Student: The target is an oncomodulin-like protein from Neobatrachia, with this sequence: MYKNTYYTENTGSRYKMTSYLSECNIDAALSECKEPGTFKAMKFFRTSEISKLAPAQVKEIFKLLDSNGDESLDKEDVAVFLQKFQSTARSLTDQEICGFFAEGDPNNDGKIGVNEFQDMVLKSAKE

The starting binder is a nanobody: EVQLVESGGGLVKPGGSLRLSCAASGFLDDILLMAWFRQAPGKEREFVSAIFVGGITFYVDSVKGRFTISRDNAKNSLYLQMNSLRAEDTAVYYCAALRPGRTFSNEGDYWGQGTLVTVSS

Predicted complex (target, then binder):
């Protein structure tokens, strides 16, 4: 039983991300979208170099973003997207979340599956 | 070319209701979502609500529970039902539309001319 330790799914995600991404690239991507309203998923994927990961590694990134392990990203998962890379990062604005879904939810069901996420990452590599 | 025309704005007392409409015309088969933005005097245009073609909706926190966005695909119309209006809801309300693959921002693909909503005693 964990005593005196209560934390969100965001705690500890950064160190797992560094298994796939350099801290330098993570920090650069976070810096580019520090101000509310400046986050764009395609740019974040390029700067962090998520766009260069193999499909299996992209799937591992997806698992770290998927807080409840149901193999999809919902609105709440996307809202805290940046916090998975640095626990003190801001939440995304409602407009930024909507934009993320505009990029990744072609079925319009309010969830982004691993295949849709991989398609987003692939698209970012081609841009 | 898509054209968007808002209507339904007006003067209403606090606690009142208004229903905004946005009529869309032109080539609509590539529209991913439609949205409402608003701009109060002296402030930047801000996001209010969006609805995707598949029905998922988004709302800024300040309007949740009070505003309802909807679409009528047969009429190519977007609506915003605004209840429990407050003075801070006073703004010009803009209808916007976004095509797939575009960045969702205050600079959306297509914008209407706006309709004024004034909430005042």
């Amino acid at each position: 039983m964990y005593k005196n330790t209560y934390y969100t799914e965001n705690t500890g995600s950064r160190y797992k991300m560094t298994s796939y991404l350099s801290e330098c690239n993570i920090d650069a991507a976070l810096s580019e979208c520090k101000e509310p309203g400046t986050f764009k998923a395609m740019k974040f994927f390029r700067t962090s170099e998520i766009s260069k990961l193999a499909p299996a590694q992209v799937k591992e990134i997806f698992k770290l973003l998927d807080s409840n392990g149901d193999e999809s990203l919902d609105k709440e998962d996307v809202a805290v997207f940046l916090q998975k890379f640095q626990s003190t990062a801001r939440s995304l604005t409602d407009q930024e979340i909507c934009g993320f879904f505009a990029e990744g939810d072609p079925n319009n069901d309010g969830k982004i599956g691993v295949n849709e996420f991989q398609d987003m990452v692939l698209k970012s590599a081609k841009e | 070319e898509v054209q968007l025309v808002e209507s339904g704005g007006g003067l209403v007392k606090p606690g009142g209701s208004l229903r905004l409409s946005c009529a869309a015309s032109g080539f609509l088969d590539d529209i991913l979502l439609m949205a409402w933005f608003r701009q109060a005097p002296g402030k930047e245009r801000e996001f209010v609500s969006a609805i995707f073609v598949g029905g998922i909706t988004f709302y800024v926190d300040s309007v949740k529970g009070r505003f309802t966005i909807s679409r009528d695909n047969a009429k190519n119309s977007l609506y915003l039902q605004m209840n429990s209006l407050r003075a801070e809801d006073t703004a010009v309300y803009y209808c916007a539309a976004l095509r797939p693959g575009r960045t969702f921002s205050n600079e959306g693909d297509y914008w209407g001319q706006g309709t004024l909503v004034t909430v005042s005693s």

How does it sit on the target?

Tutor: All the structures and binding outcomes here are computed, not measured. Numbering runs sequentially along each chain, without an antibody scheme.

In the binder's CDR2 loop, F58 lies against target K75, I97, C98 and F101, and F52 against target C98, F101 and A102. From CDR3, F104 covers target Q95, C98 and G99, while T103 meets target K40. CDR1's L32 touches target A102. In the framework, F47 rests on target D94 and Q95, and D61 puts a like charge near that same aspartate.

Student: The first step changes the binder by Y59->E, where the CDR2 tyrosine only grazes target D94. Is the variant predicted to be at least as good as the start?

Tutor: No, it falls short, so the start remains the incumbent, our best design so far. E59 makes a backbone hydrogen bond to target D94, but adding negative charge near an aspartate, or losing the ring, may cost more.

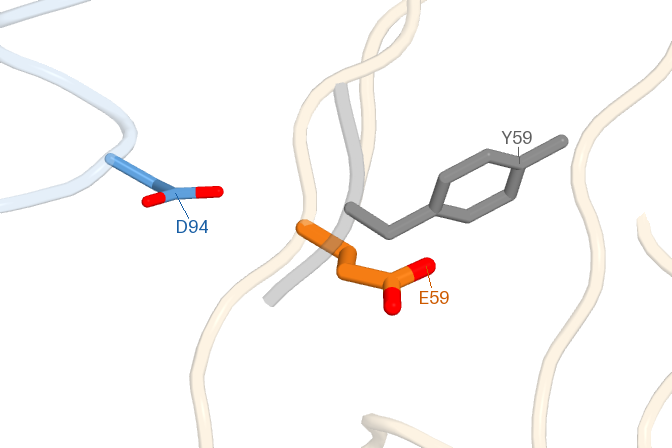
Y59->E beside target D94, with the old side chain gray, the new one orange and the target residue blue. The close-ups each come from a single predicted structure, whose polar contacts are dashed; the text follows the consensus of the predictions, so the two can differ.

Student: In CDR3, R102->H replaces an arginine that just brushes target E103. Is it expected to bind less well?

Tutor: No, about as well, and the incumbent stays. Histidine's contact is equally faint, which suggests that neither side chain contributes much.

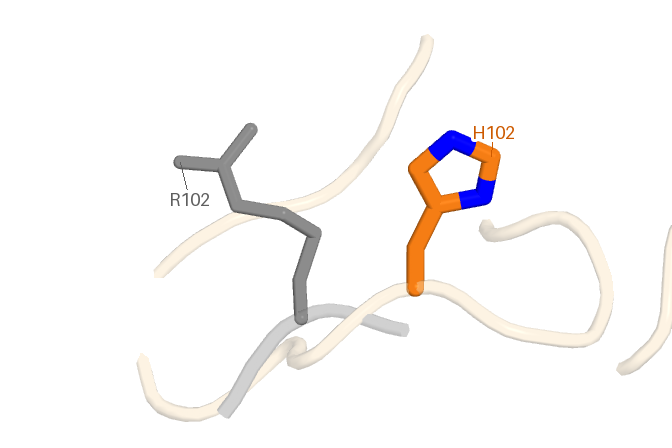
R102->H, with no target residue near enough to draw.

Student: What does F52->M do to predicted binding? That CDR2 ring lies on target C98, F101 and A102.

Tutor: Predicted binding becomes stronger, making this the incumbent. M52 packs only against target F101. A flexible, nonpolar chain may fit here more comfortably than a rigid ring, despite touching less.

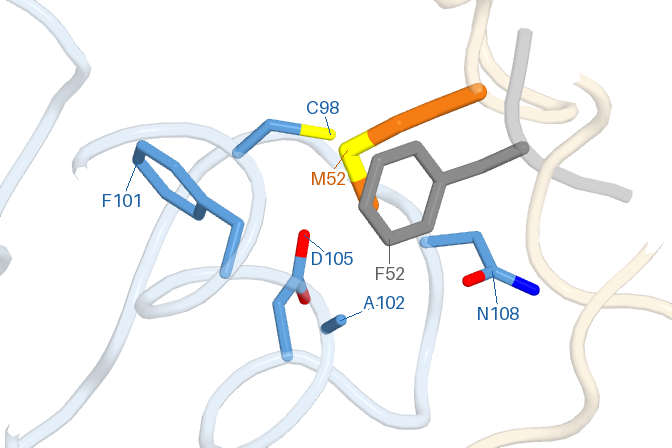
F52->M with target C98, F101, A102, D105 and N108.

Student: Binder L32 now touches target A102 and N108. Does L32->P give a stronger predicted binder?

Tutor: No, it is about level, so leucine stays. Proline retains target N108, while binder L33 picks up target C98 and binder M52 reaches target G110, perhaps offsetting the lost contact.

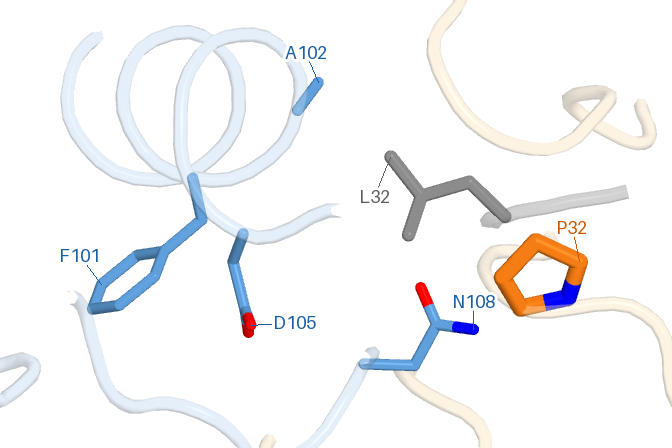
L32->P with target F101, A102, D105 and N108.

Student: M52->T replaces the methionine resting on target F101. Is it predicted to match the incumbent?

Tutor: No, it falls far short and is dropped. T52 touches target N108 instead, and binder L33 meets target A102. Short, polar threonine probably cannot cover target F101 as methionine and phenylalanine do.

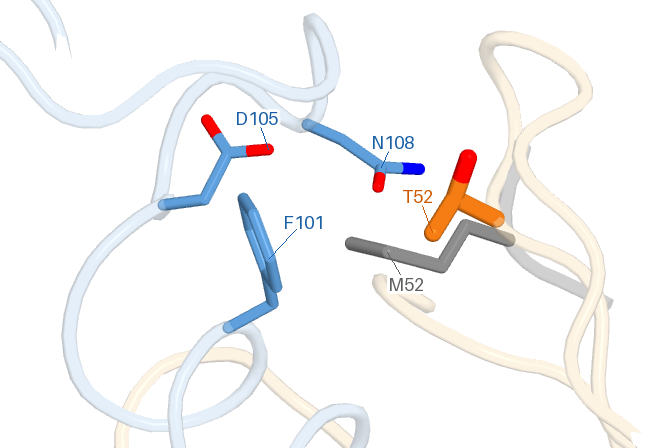
M52->T with target F101, D105 and N108.

Student: Next is L32->F + P100->A + G101->T. Binder L32 touches target A102 and N108. In CDR3, P100 has no lasting contact, and G101 makes a backbone hydrogen bond to target K123. Is modelled binding poorer?

Tutor: Yes, poorer, so none is kept. F32 spreads over target F101, A102 and D105, and binder L33 gains target C98. However, A100 stays unengaged, T101 loses the hydrogen bond and only skims target A102, and binder T103 leaves target E103. A disturbed CDR3 could be responsible, but the changes can't be separated.

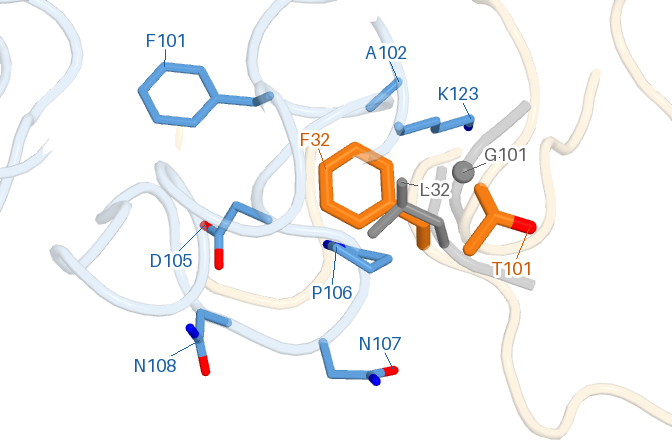
L32->F + G101->T with target residues including F101, A102, D105 and K123.

Student: Consider I56->L + P100->R + T103->D. CDR2's I56 touches target G110, binder P100 has no steady partner, and binder T103 touches target E103. What is the computed consequence?

Tutor: Computed binding strengthens, and all three enter the incumbent. L56 lies against target F101, and R100 hydrogen-bonds to the backbone of target P106. D103 sits near the like charge of target E103, which looks unfavorable. The new packing and bond may outweigh that, though no single change can take the credit.

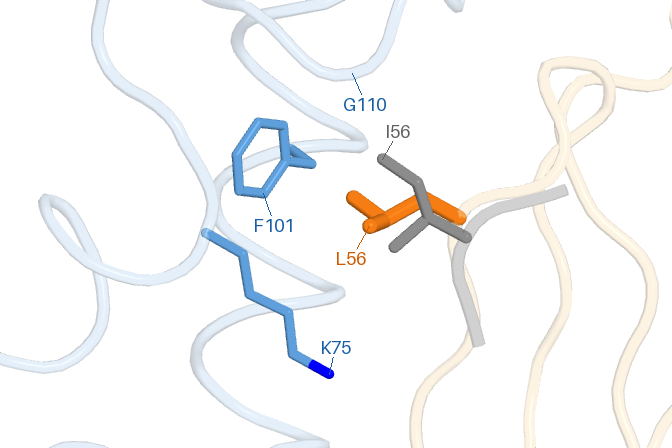
I56->L with target K75, F101 and G110.

Student: Is F58->V + Y59->R + F104->Y predicted to bind more strongly? Binder F58 contacts target K75, D94, I97, C98 and F101, binder Y59 has a backbone hydrogen bond to target D94, and binder F104 covers target C98 and G99.

Tutor: No, far more weakly in the prediction, and the incumbent stands. The variant can't be placed reliably, so its contacts are unknown. Shrinking the central ring to valine is a plausible cause, but the other changes may also hurt.

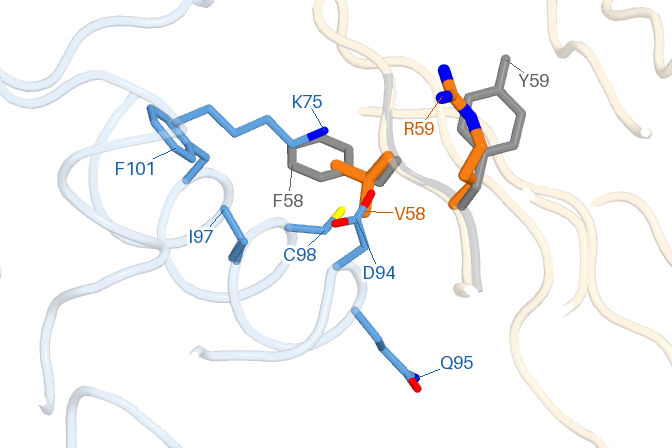
F58->V + Y59->R laid onto the earlier design's pose, with target K75, D94, Q95, I97, C98 and F101.

Student: T57->Y alters a CDR2 residue with a backbone hydrogen bond to target K75. Does its predicted binding reach the incumbent's?

Tutor: Yes, it roughly matches, without replacing it. The bond survives, as backbone bonds can when side chains change. Binder L56 gains target G110 and binder R100 forms a salt bridge with target D105, while binder V53 loses target N108. These shifts may cancel.

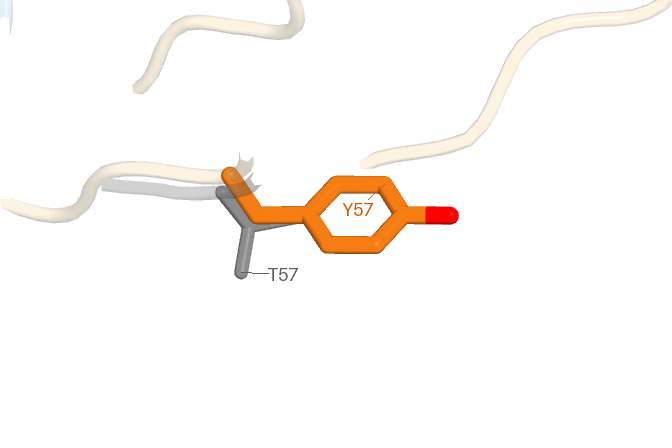
T57->Y, with no target residue close enough to show.

Student: In L56->R + D103->Y + F104->Y, the leucine rests on target F101, the aspartate is near target E103, and the phenylalanine covers target C98 and G99. Is binding expected to suffer?

Tutor: Yes, greatly, and the set is discarded. No trustworthy arrangement emerges. Charge or a hydroxyl may be unwelcome on those nonpolar surfaces. Both sets containing F104->Y fare badly, but neither isolates it.

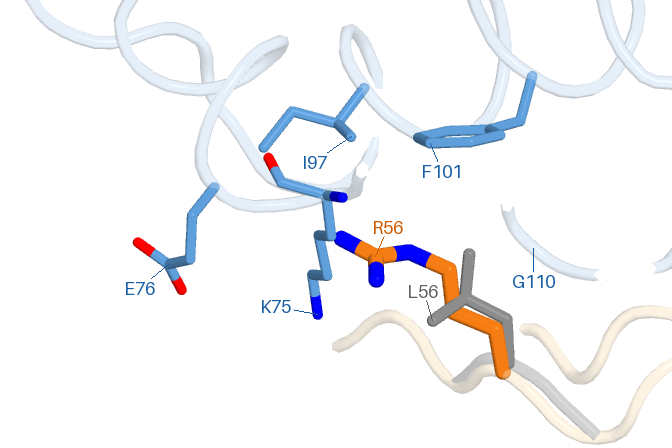
L56->R laid onto the earlier design's pose, with target K75, E76, I97, F101 and G110.

Student: What is the predicted effect of F58->H alone, replacing the ring against target K75, D94, I97, C98 and F101?

Tutor: Predicted binding becomes much weaker, so phenylalanine stays. There is no dependable structure to read, but histidine is smaller and more polar, and probably suits this largely hydrophobic patch poorly.

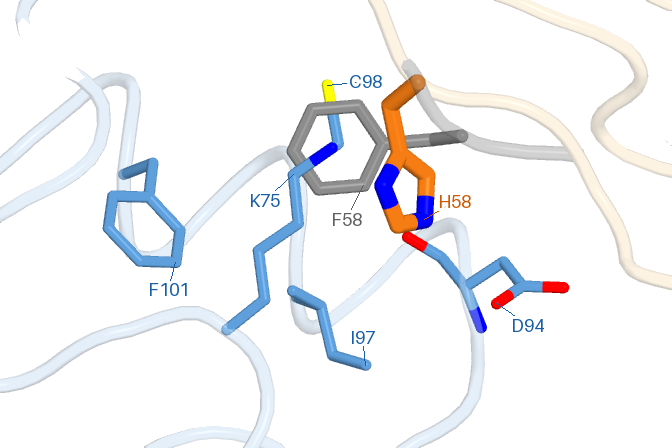
F58->H with target K75, D94, I97, C98 and F101.

Student: D109->L changes a CDR3 residue with no stable target contact. Is it a stronger binder in the model?

Tutor: Yes, modelled binding is stronger, and it becomes the incumbent. L109 has no stable contact either. Binder F104 gains target Q95, while binder L32 loosens from target A102. These contacts don't clearly explain the gain, which may come through loop shape or the removed charge.

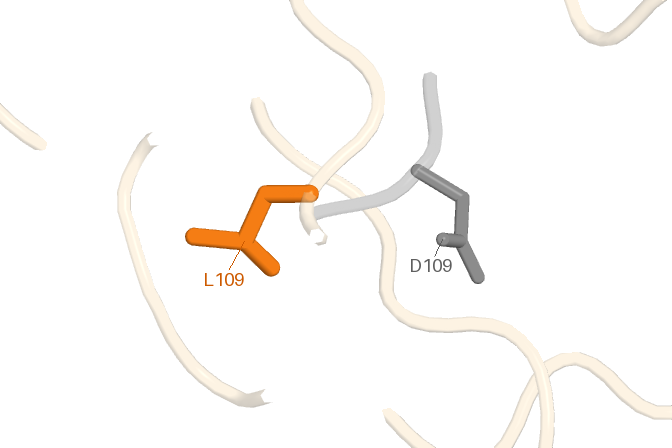
D109->L, with no target residue within drawing range.

Student: Binder L32 now only brushes target A102 and N108. Is L32->S predicted to hold level?

Tutor: Yes, about level, and the incumbent is unchanged. Serine grazes target N108, and binder G54 gains a backbone-to-backbone hydrogen bond with that residue. Leucine's bulk seems dispensable.

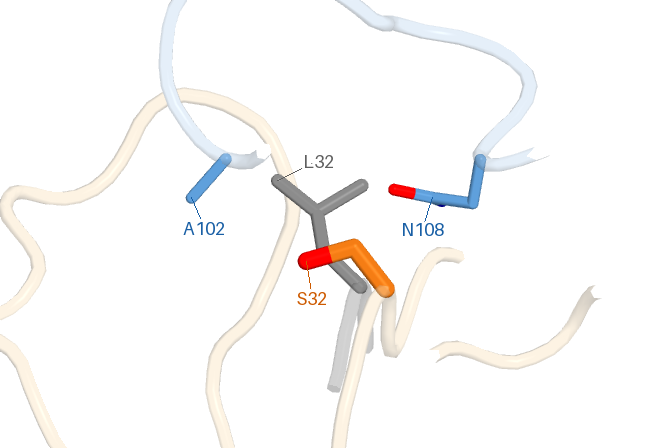
L32->S with target A102 and N108.

Student: F58->H comes up on this incumbent too, where the ring contacts target K75, D94, I97 and C98. Is it computed to bind less well?

Tutor: Yes, far less well, and it is dropped. H58 keeps only target I97 and C98. Target D94 loses its backbone hydrogen bond with binder Y59, and now neighbors binder F47 and the like-charged D61. Phenylalanine may help seat the adjoining backbone.

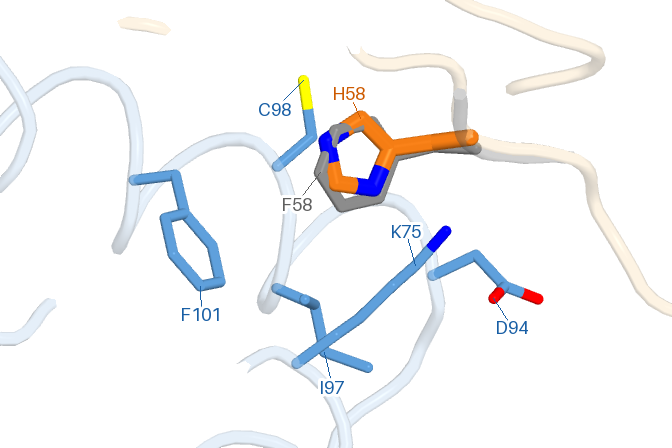
F58->H among target K75, D94, I97, C98 and F101.

Student: How does L32->H affect predicted binding, given leucine's faint contact with target A102 and N108?

Tutor: It is essentially unchanged, so leucine remains. Histidine packs against target A102 and P106 and hydrogen-bonds to target N108 and the A102 backbone, while binder F104 loses target Q95. The new bonds may merely repay the cost of displacing water.

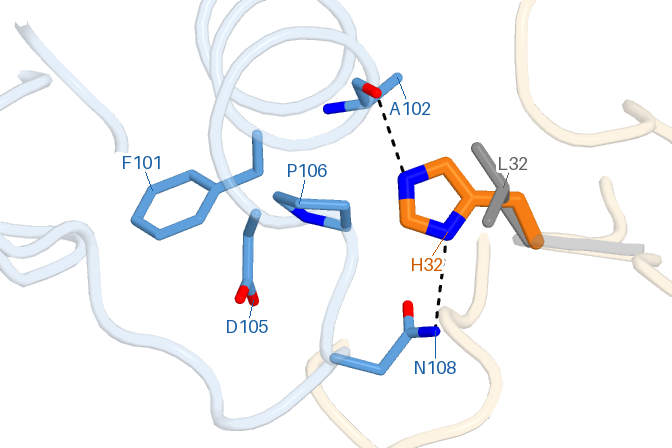
L32->H with target F101, A102, D105, P106 and N108.

Student: Y59->F removes the hydroxyl from a residue with a backbone hydrogen bond to target D94. Should we expect stronger binding?

Tutor: No, it is predicted to bind about as well, and tyrosine stays. The backbone bond persists, so the hydroxyl appears unnecessary.

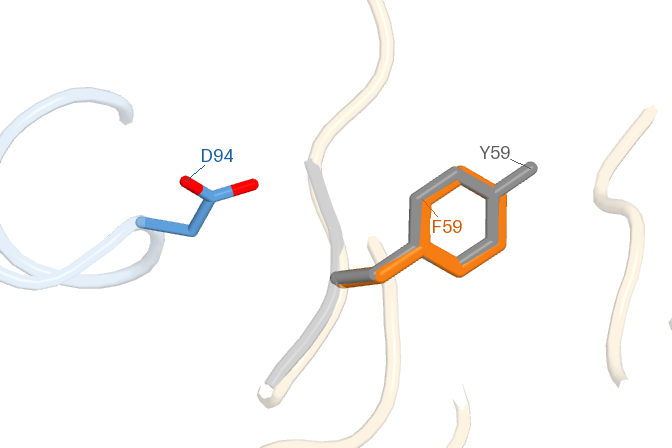
Y59->F beside target D94.

Student: F58->I puts a branched hydrocarbon where the ring meets target K75, D94, I97 and C98. Is that predicted to be at least as good?

Tutor: No, it falls far short and isn't kept. I58 retains all those partners but target K75. Binder Y59 loses its bond to target D94, and binder V53 leaves target N108. Binder L32, F37 and F47 gain target P106, Q95 and D94 respectively, apparently without compensating. Hydrophobicity alone seems insufficient without the broad, flat ring.

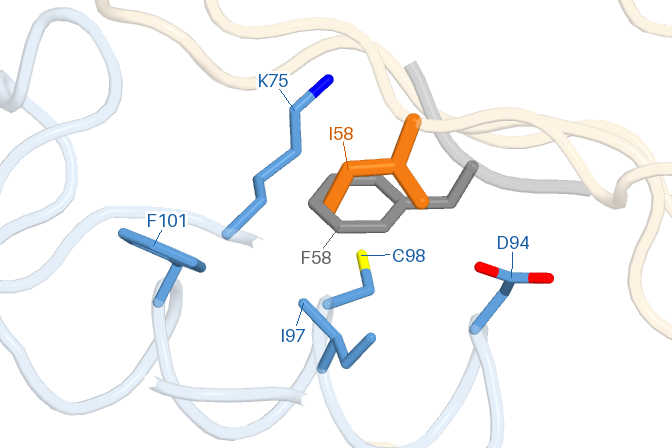
F58->I with target K75, D94, I97, C98 and F101.

Student: Which design comes out best overall?

Tutor: The one carrying F52->M + I56->L + P100->R + T103->D + D109->L, predicted to bind far better than the start, with a confidently modelled interface. Its sequence is: EVQLVESGGGLVKPGGSLRLSCAASGFLDDILLMAWFRQAPGKEREFVSAIMVGGLTFYVDSVKGRFTISRDNAKNSLYLQMNSLRAEDTAVYYCAALRRGRDFSNEGLYWGQGTLVTVSS

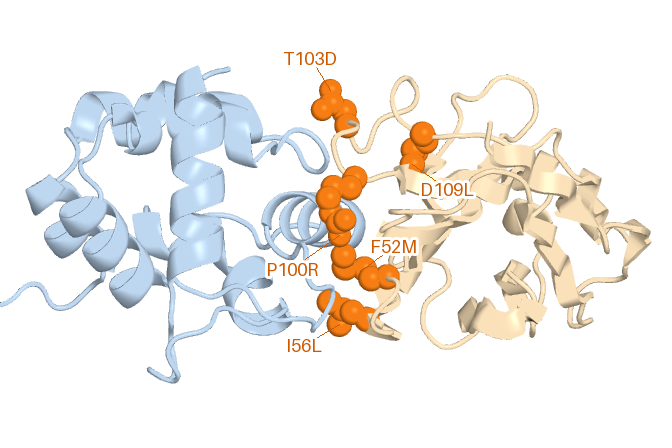
The final complex, with the target pale blue, the binder pale orange and side chains that differ from the start as orange spheres.

Student: What does this target want from a binder?

Tutor: The predictions favor nonpolar packing along the target helix from D94 to A102. Above all, they favor phenylalanine at binder 58, against target K75, D94, I97 and C98. On either side, binder 57 and 59 make backbone hydrogen bonds to target K75 and D94, and framework K64 forms a salt bridge with that aspartate.

Against target F101, methionine does best of the residues tried at binder 52. Binder L56 joins it there, though it is supported only together with R100 and D103. Binder F104 covers target Q95, C98 and G99, and leucine is preferred to aspartate at binder 109 despite having no steady contact. Binder 32 accepts proline, serine or histidine without gain.

On the binder, the predictions argue against histidine or isoleucine at 58, threonine at 52 and glutamate at 59. Arginine at 56 or 59, valine at 58 and tyrosine at 104 are suspect, but only from combined changes.